Biochemist: Which surface does this nanobody cover on its target, a peptidoglycan binding-like domain-containing protein from Gammaproteobacteria?

Target: MVSWPREDLPLSRSERIELQTLLSARQYDAGAPDGIIGANTRKAIRSAQQSFGWPADGYPTHELLENLRKPVGQ

Starting nanobody: QVQLVESGGGLVQPGGSLRLSCAASGSISGYTIRGWYRQAPGKQRELVAHILSDGFENYADSVKGRFTISRDNAKNTVYLQMNSLKPEDTAVYYCNELRVGPRRGSPSSYKAEESWGQGTQVTVSS

In silico complex, binder last:
């Protein structure tokens, strides 16, 4: 039996704000940490994805958030 | 620059409890994420728990149900209550703060500053 990972669900507002904050910590300007996934945030997402060697699709996934929670440089 | 000062580490028996404190000097303005990381010998530093400015809390799976993060904004202090401690919790615990605000001179762009404490040793051993 295969279950869908939680990573397919949309991020909550708190998780989106956390995402924007963690992106800014990696020097990817994600705009205000207000939970609105706009163009600045999507650009920051793509930059982070590229730095991880991932497809840079700009999607704010749980997998991305979990990876950003690691200390910078890990 | 913000300075973070940890306290509360020490030696404790398995099943025991400790409470870590992290006091920050300076302003708490801007959006913050504050929390605790730990590093055991020979391992990478890992997130233990953090708390967002809006009060949302995240925990590593290995500590969920045993550790509780909290904050006291009046004292500019974040706490980690560690219960039911196990030998695998042995590590140096570091507090961390990310602070995000508008850039000076370019208020439509945002920057973050990251601060780390010096670390406090937690040892769980009989």
């Amino acid at each position: 039996m295969v279950s869908w990972p939680r990573e397919d669900l949309p991020l909550s507002r708190s998780e989106r704000i956390e995402l924007q904050t963690l992106l800014s910590a990696r020097q990817y300007d994600a705009g205000a940490p207000d939970g609105i996934i706009g163009a600045n945030t999507r650009k920051a997402i793509r930059s982070a994805q590229q730095s991880f060697g991932w497809p840079a699709d700009g999607y704010p996934t749980h997998e991305l958030l979990e990876n950003l929670r690691k200390p910078v440089g890990q | 620059q913000v300075q973070l000062v940890e306290s509360g580490g020490g030696l404790v028996q398995p099943g025991g409890s400790l409470r870590l404190s992290c006091a920050a000097s300076g302003s708490i303005s801007g959006y913050t994420i504050r929390g605790w990381y730990r590093q055991a010998p020979g391992k990478q530093r890992e997130l233990v728990a953090h708390i967002l400015s809006d009060g949302f809390e995240n925990y590593a799976d290995s500590v969920k149900g045993r550790f509780t993060i909290s904050r006291d904004n009046a004292k500019n202090t974040v706490y980690l209550q560690m219960n039911s401690l196990k030998p695998e919790d042995t590590a140096v615990y570091y507090c961390n703060e990310l602070r995000v605000g508008p850039r000076r001179g370019s208020p439509s762009s945002y920057k973050a500053e990251e601060s780390w404490g010096q670390g406090t040793q937690v040892t769980v051993s009989s």

Structural biologist: It covers a helix running through the target's Ser14, Glu18, Thr21 and Ala25, the following loop from Asp29 to Pro33, and Arg69 and Pro71 near the C-terminus. Numbering is sequential along each chain, with no antibody scheme. All structures and binding outcomes here are computed, and none is measured.

Biochemist: In the binder's CDR2, what comes of leucine 52 to phenylalanine with phenylalanine 56 to tyrosine?

Structural biologist: Predicted binding is sharply reduced. Both original residues touch the target's Ser14, and Leu52 also meets its Glu18. The variant has no reliable pose. Added bulk may crowd the helix, but neither mutation can be blamed individually.

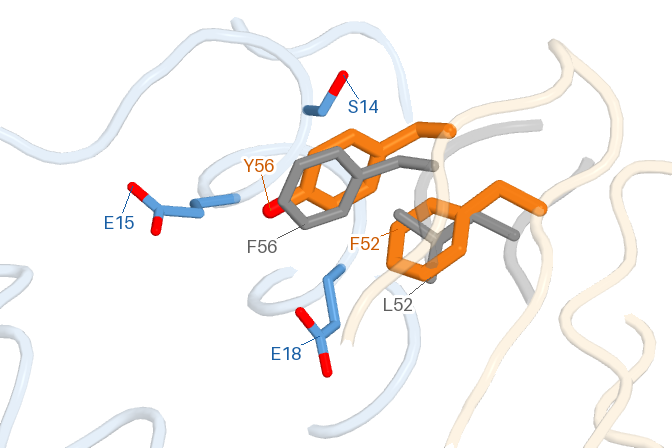
Leucine 52 to phenylalanine and phenylalanine 56 to tyrosine near Ser14, Glu15 and Glu18, with old side chains gray, new ones orange and target residues blue. Dashes in these pictures mark polar contacts in a single prediction; some don't hold up in repeat predictions, and the text doesn't count them.

Biochemist: And asparagine 58 to tyrosine, also in CDR2?

Structural biologist: Predicted affinity rises, and this becomes the working design. Asn58 hydrogen-bonds to the target's Glu18 and Arg69, whereas tyrosine lies against Arg69. An aromatic ring suits arginine's flat, charged end, which may outweigh the lost bonds.

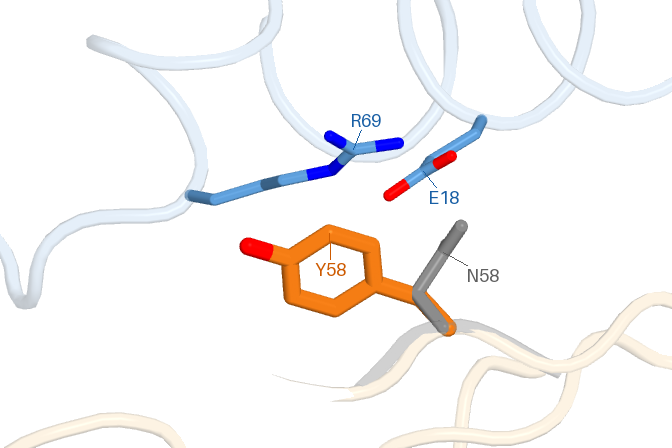
Asparagine 58 to tyrosine, with the target's Glu18 and Arg69.

Biochemist: In CDR3, how about leucine 98 to valine with alanine 112 to asparagine?

Structural biologist: The design ranks far lower. Leu98 rests on the target's Ala25, and Ala112 on its Ser24 and Ala25. No dependable pose remains, so whether the shorter valine or the larger, polar asparagine is responsible stays open.

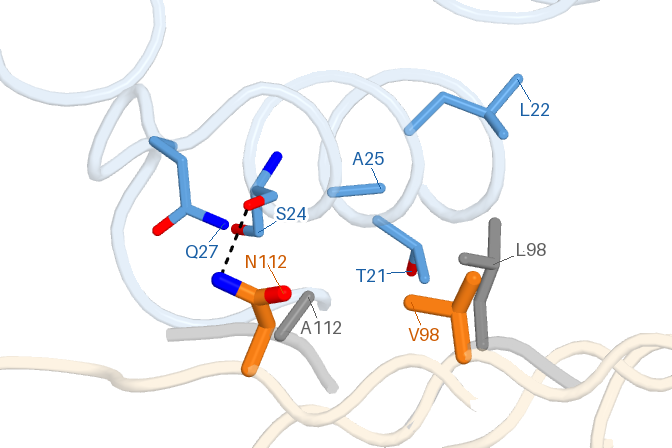
Leucine 98 to valine and alanine 112 to asparagine, near the target's Thr21, Ser24 and Ala25.

Biochemist: What about tyrosine 110 to tryptophan, in the same loop?

Structural biologist: Predicted binding is essentially unchanged, so tyrosine stays. Both residues hydrogen-bond through the backbone to the target's Asp29 and cover its Gly31 and Ala32. Tryptophan adds Pro33, while the binder's Tyr31 loses the target's Ile17 and Thr21.

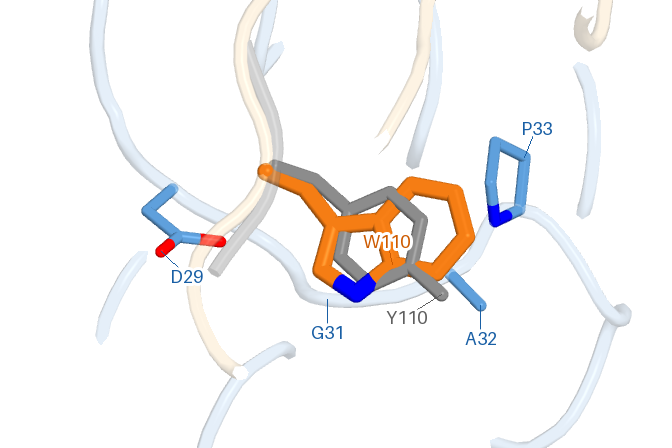
Tyrosine 110 to tryptophan, with the target's Asp29, Gly31, Ala32 and Pro33.

Biochemist: And tyrosine 110 to aspartate?

Structural biologist: Predicted affinity falls steeply, and the binder cannot be placed with confidence. Aspartate removes the ring covering the target loop and would bring negative charge near its Asp29. Either could matter.

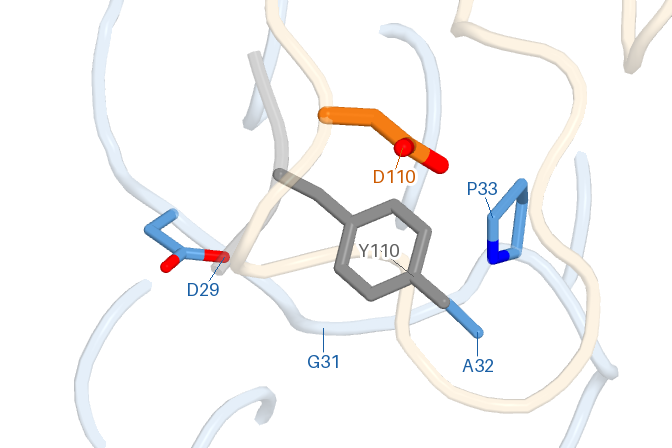
Tyrosine 110 to aspartate, laid onto the earlier pose beside the target's Asp29 to Pro33.

Biochemist: What does leucine 52 to serine do?

Structural biologist: It ranks about level and is not kept. Leucine's contacts with the target's Ser14 and Glu18 disappear, as do the binder's Asp54 bond to Ser14 and Ile33 contact with Leu22. Perhaps in compensation, the binder's Tyr37 bonds to the Arg69 backbone and its Leu98 reaches Thr21.

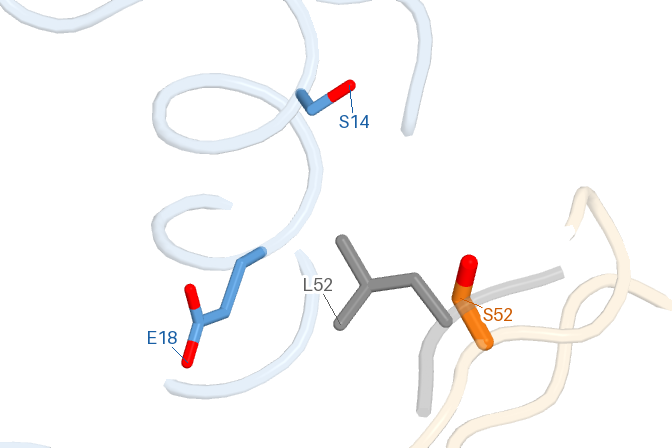
Leucine 52 to serine, with the target's Ser14 and Glu18.

Biochemist: And leucine 52 to aspartate with serine 108 to glycine?

Structural biologist: The modelled interaction gets stronger, and both mutations join the working design. Asp52 gives up leucine's contacts, while Gly108 in CDR3 grazes the target's Asp29 and Asn40, where serine had no steady contact. Other shifts resemble those with Ser52, and the binder's Val100 also loses the target's Ser24. The contacts do not explain the gain, and neither mutation is isolated.

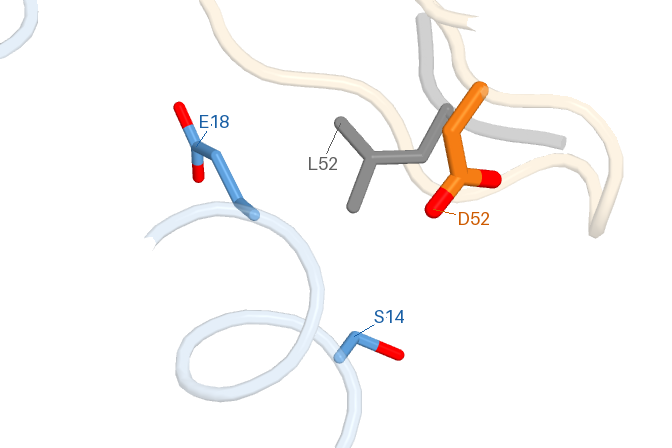
Leucine 52 to aspartate, with the target's Ser14 and Glu18.

Biochemist: How does alanine 112 to glycine fare?

Structural biologist: Predicted affinity holds steady, and alanine remains. Glycine trades packing on the target's Ser24 and Ala25 for a backbone hydrogen bond to its Gln27. The binder's Leu98 and Val100 pick up Leu22 and Ser24 respectively, so the methyl group appears dispensable.

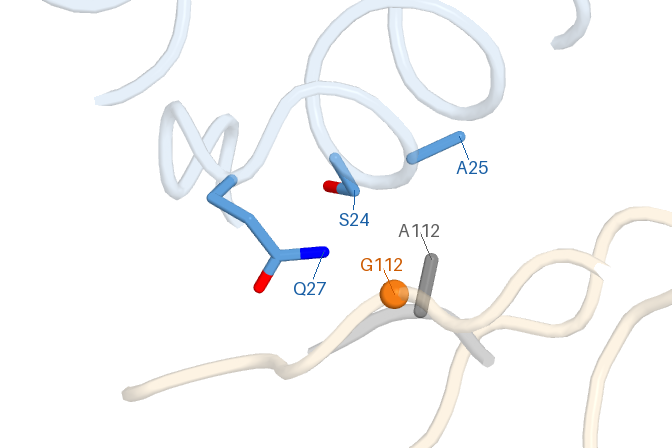
Alanine 112 to glycine, with the target's Ser24, Ala25 and Gln27.

Biochemist: What happens with tyrosine 58 to glutamate?

Structural biologist: The modelled interaction gets much weaker. Glutamate still lies against the target's Arg69 and forms salt bridges with it and Arg6, but it also sits near the target's Glu15 and Glu18. Repulsion and the missing ring probably outweigh those bridges.

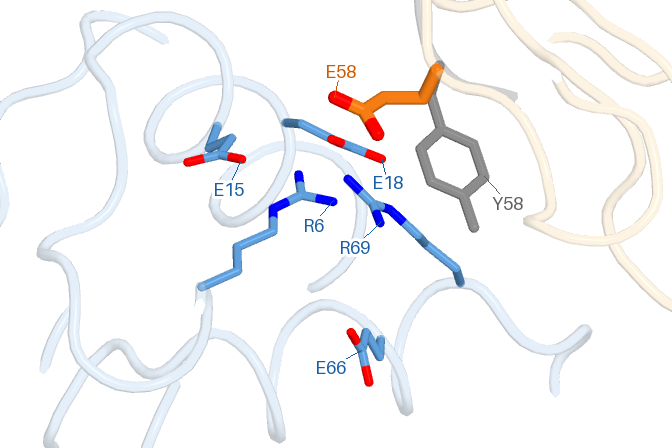
Tyrosine 58 to glutamate, among the target's Arg6, Glu15, Glu18, Glu66 and Arg69.

Biochemist: And valine 100 to leucine, in CDR3?

Structural biologist: Predicted binding is greatly reduced. Valine sits against the target's Thr21 and Pro33, where helix and loop come together. Leucine yields no trustworthy pose, suggesting that its longer side chain does not fit.

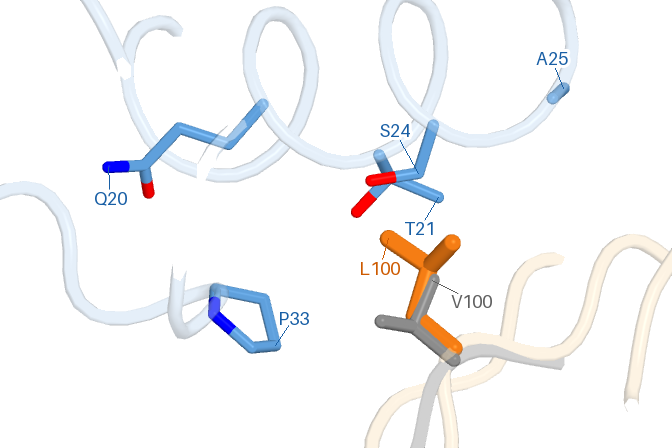
Valine 100 to leucine, laid onto the earlier pose near the target's Thr21, Ser24 and Pro33.

Biochemist: What does tyrosine 110 to tryptophan do in this background?

Structural biologist: The ranking hardly moves, and tyrosine is retained. Either residue makes the backbone bond to the target's Asp29 and covers Gly31 through Pro33.

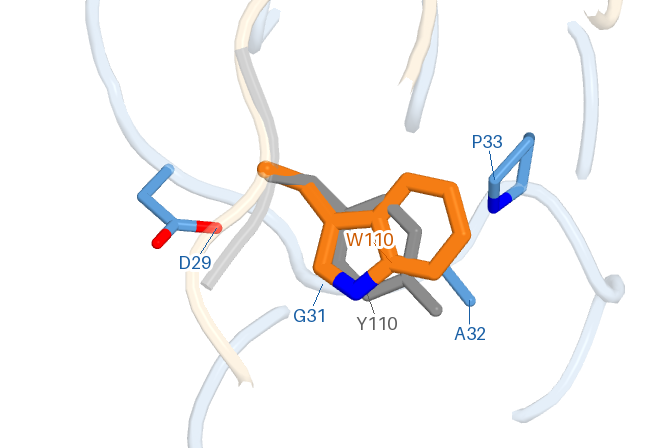
Tyrosine 110 to tryptophan, beside the target's Asp29 to Pro33.

Biochemist: In CDR1, what about isoleucine 33 to leucine?

Structural biologist: Predicted binding is improved, making this the working design. Isoleucine touches the target's Glu18 and Thr21, and leucine keeps only Thr21. The binder's Phe56 now meets Glu18 and its framework Gln44 hydrogen-bonds to the target's Gln74, although the Tyr37 bond to Arg69 goes. The different branching may let the binder settle more favorably.

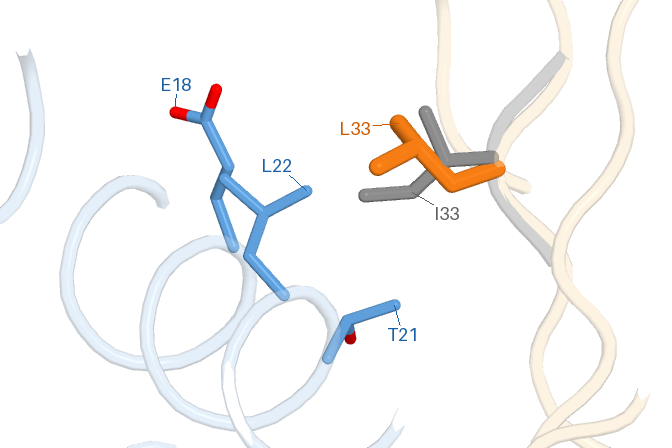
Isoleucine 33 to leucine, with the target's Glu18, Thr21 and Leu22.

Biochemist: And aspartate 54 to serine, in CDR2, with tyrosine 110 to proline?

Structural biologist: Predicted affinity falls. Position 54 loses a faint contact with the target's Ile17. Pro110 only brushes the target's Ser24, giving up the Asp29 bond and the loop packing. The binder's Gln44 and Val100 also lose Gln74 and Thr21 respectively. Proline, with no aromatic ring or backbone NH, is the likelier cause, though the pairing prevents certainty.

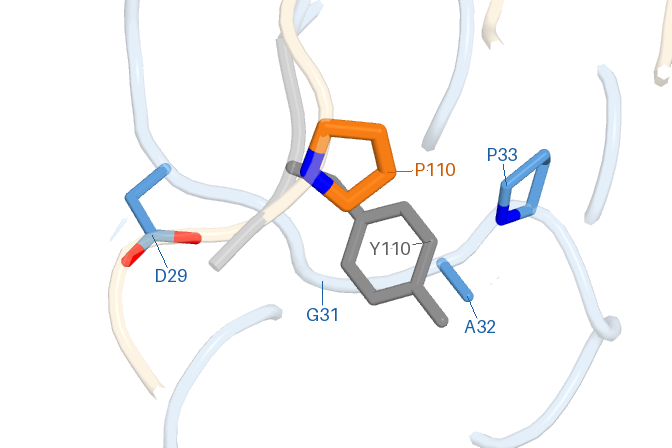
Tyrosine 110 to proline, with the target's Asp29 to Pro33.

Biochemist: How about phenylalanine 56 to serine?

Structural biologist: The modelled interaction is about as strong, and phenylalanine stays. Its ring covers the target's Ser14, Glu15 and Glu18, while serine just skims Ser14. The binder's Tyr37 regains its bond to the Arg69 backbone, possibly offsetting the loss.

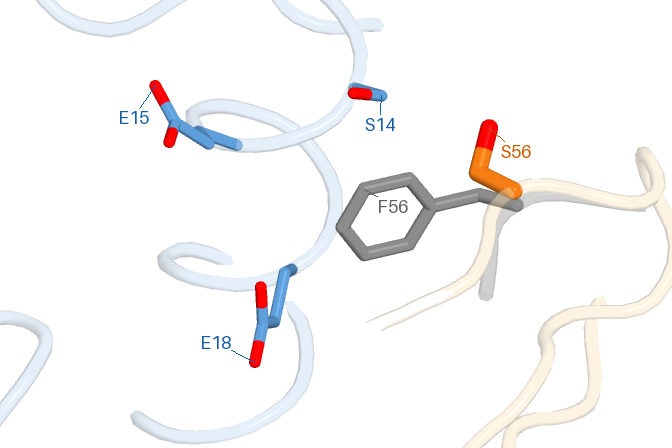
Phenylalanine 56 to serine, with the target's Ser14, Glu15 and Glu18.

Biochemist: And tyrosine 110 to tryptophan, now alongside Leu33?

Structural biologist: Predicted binding is again unchanged, so the mutation is left out. The contacts with the target loop persist, and the binder's Tyr37 bonds to the Arg69 backbone without evident benefit.

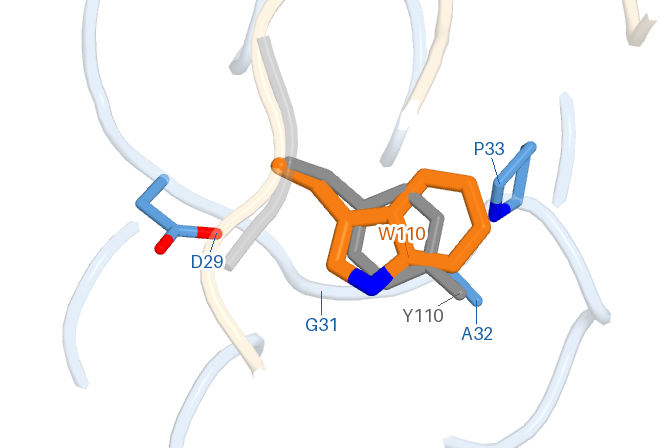
Tyrosine 110 to tryptophan, against the target's Asp29 to Pro33.

Biochemist: What comes of tyrosine 58 to aspartate?

Structural biologist: It ranks lower. Aspartate replaces ring packing on the target's Arg69 with a salt bridge, but lies near its Glu18, so repulsion may again contribute. The binder's Phe56 loses Glu18, while its Ala112 gains the target's Ala25.

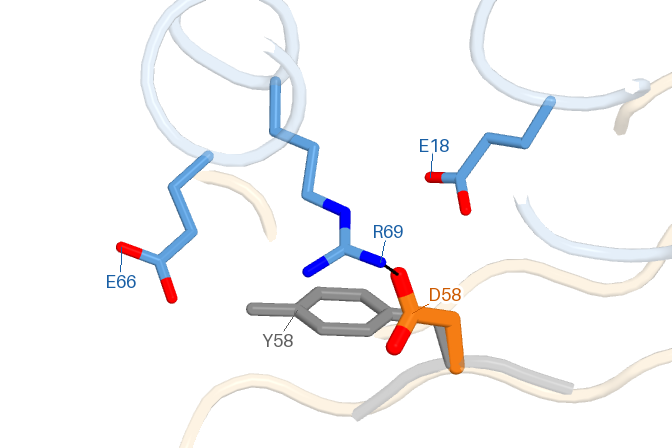
Tyrosine 58 to aspartate, with the target's Glu18, Glu66 and Arg69.

Biochemist: Which design comes out best overall?

Structural biologist: The one carrying Leu33, Asp52, Tyr58 and Gly108. It ranks far higher than the start, with a confidently predicted interface.

Its sequence: QVQLVESGGGLVQPGGSLRLSCAASGSISGYTLRGWYRQAPGKQRELVAHIDSDGFEYYADSVKGRFTISRDNAKNTVYLQMNSLKPEDTAVYYCNELRVGPRRGSPGSYKAEESWGQGTQVTVSS

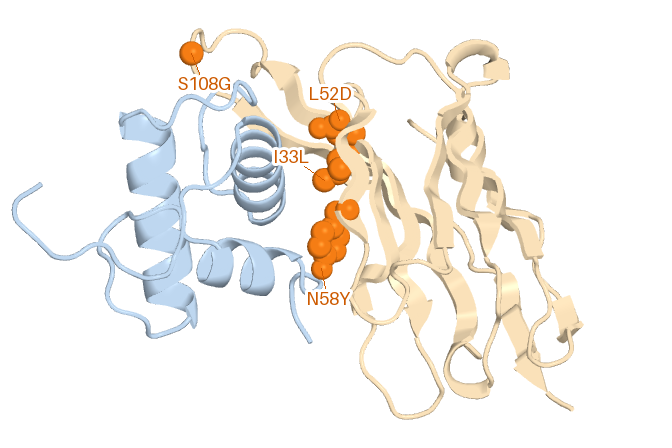
The final complex, with the target pale blue, the binder pale orange and side chains that differ from the start as orange spheres.

Biochemist: So what does this target want from a binder?

Structural biologist: The predictions favor tyrosine at binder position 58 against the target's Arg69, and tyrosine or tryptophan at 110 over its Gly31 to Pro33 loop. Around the target's Thr21, they favor leucine at 33 and compact valine at 100. The binder's Tyr31 and Leu98 also pack there, and its His50 hydrogen-bonds to Glu18, though none is varied alone. Positions 52, 56 and 112 tolerate smaller residues, and Asp52 with Gly108 is favored as a pair.

The predictions argue against acidic residues at 58, even with a salt bridge available, and against aspartate at 110 or leucine at 100. They also disfavor the pairs Phe52 with Tyr56, Val98 with Asn112, and Ser54 with Pro110.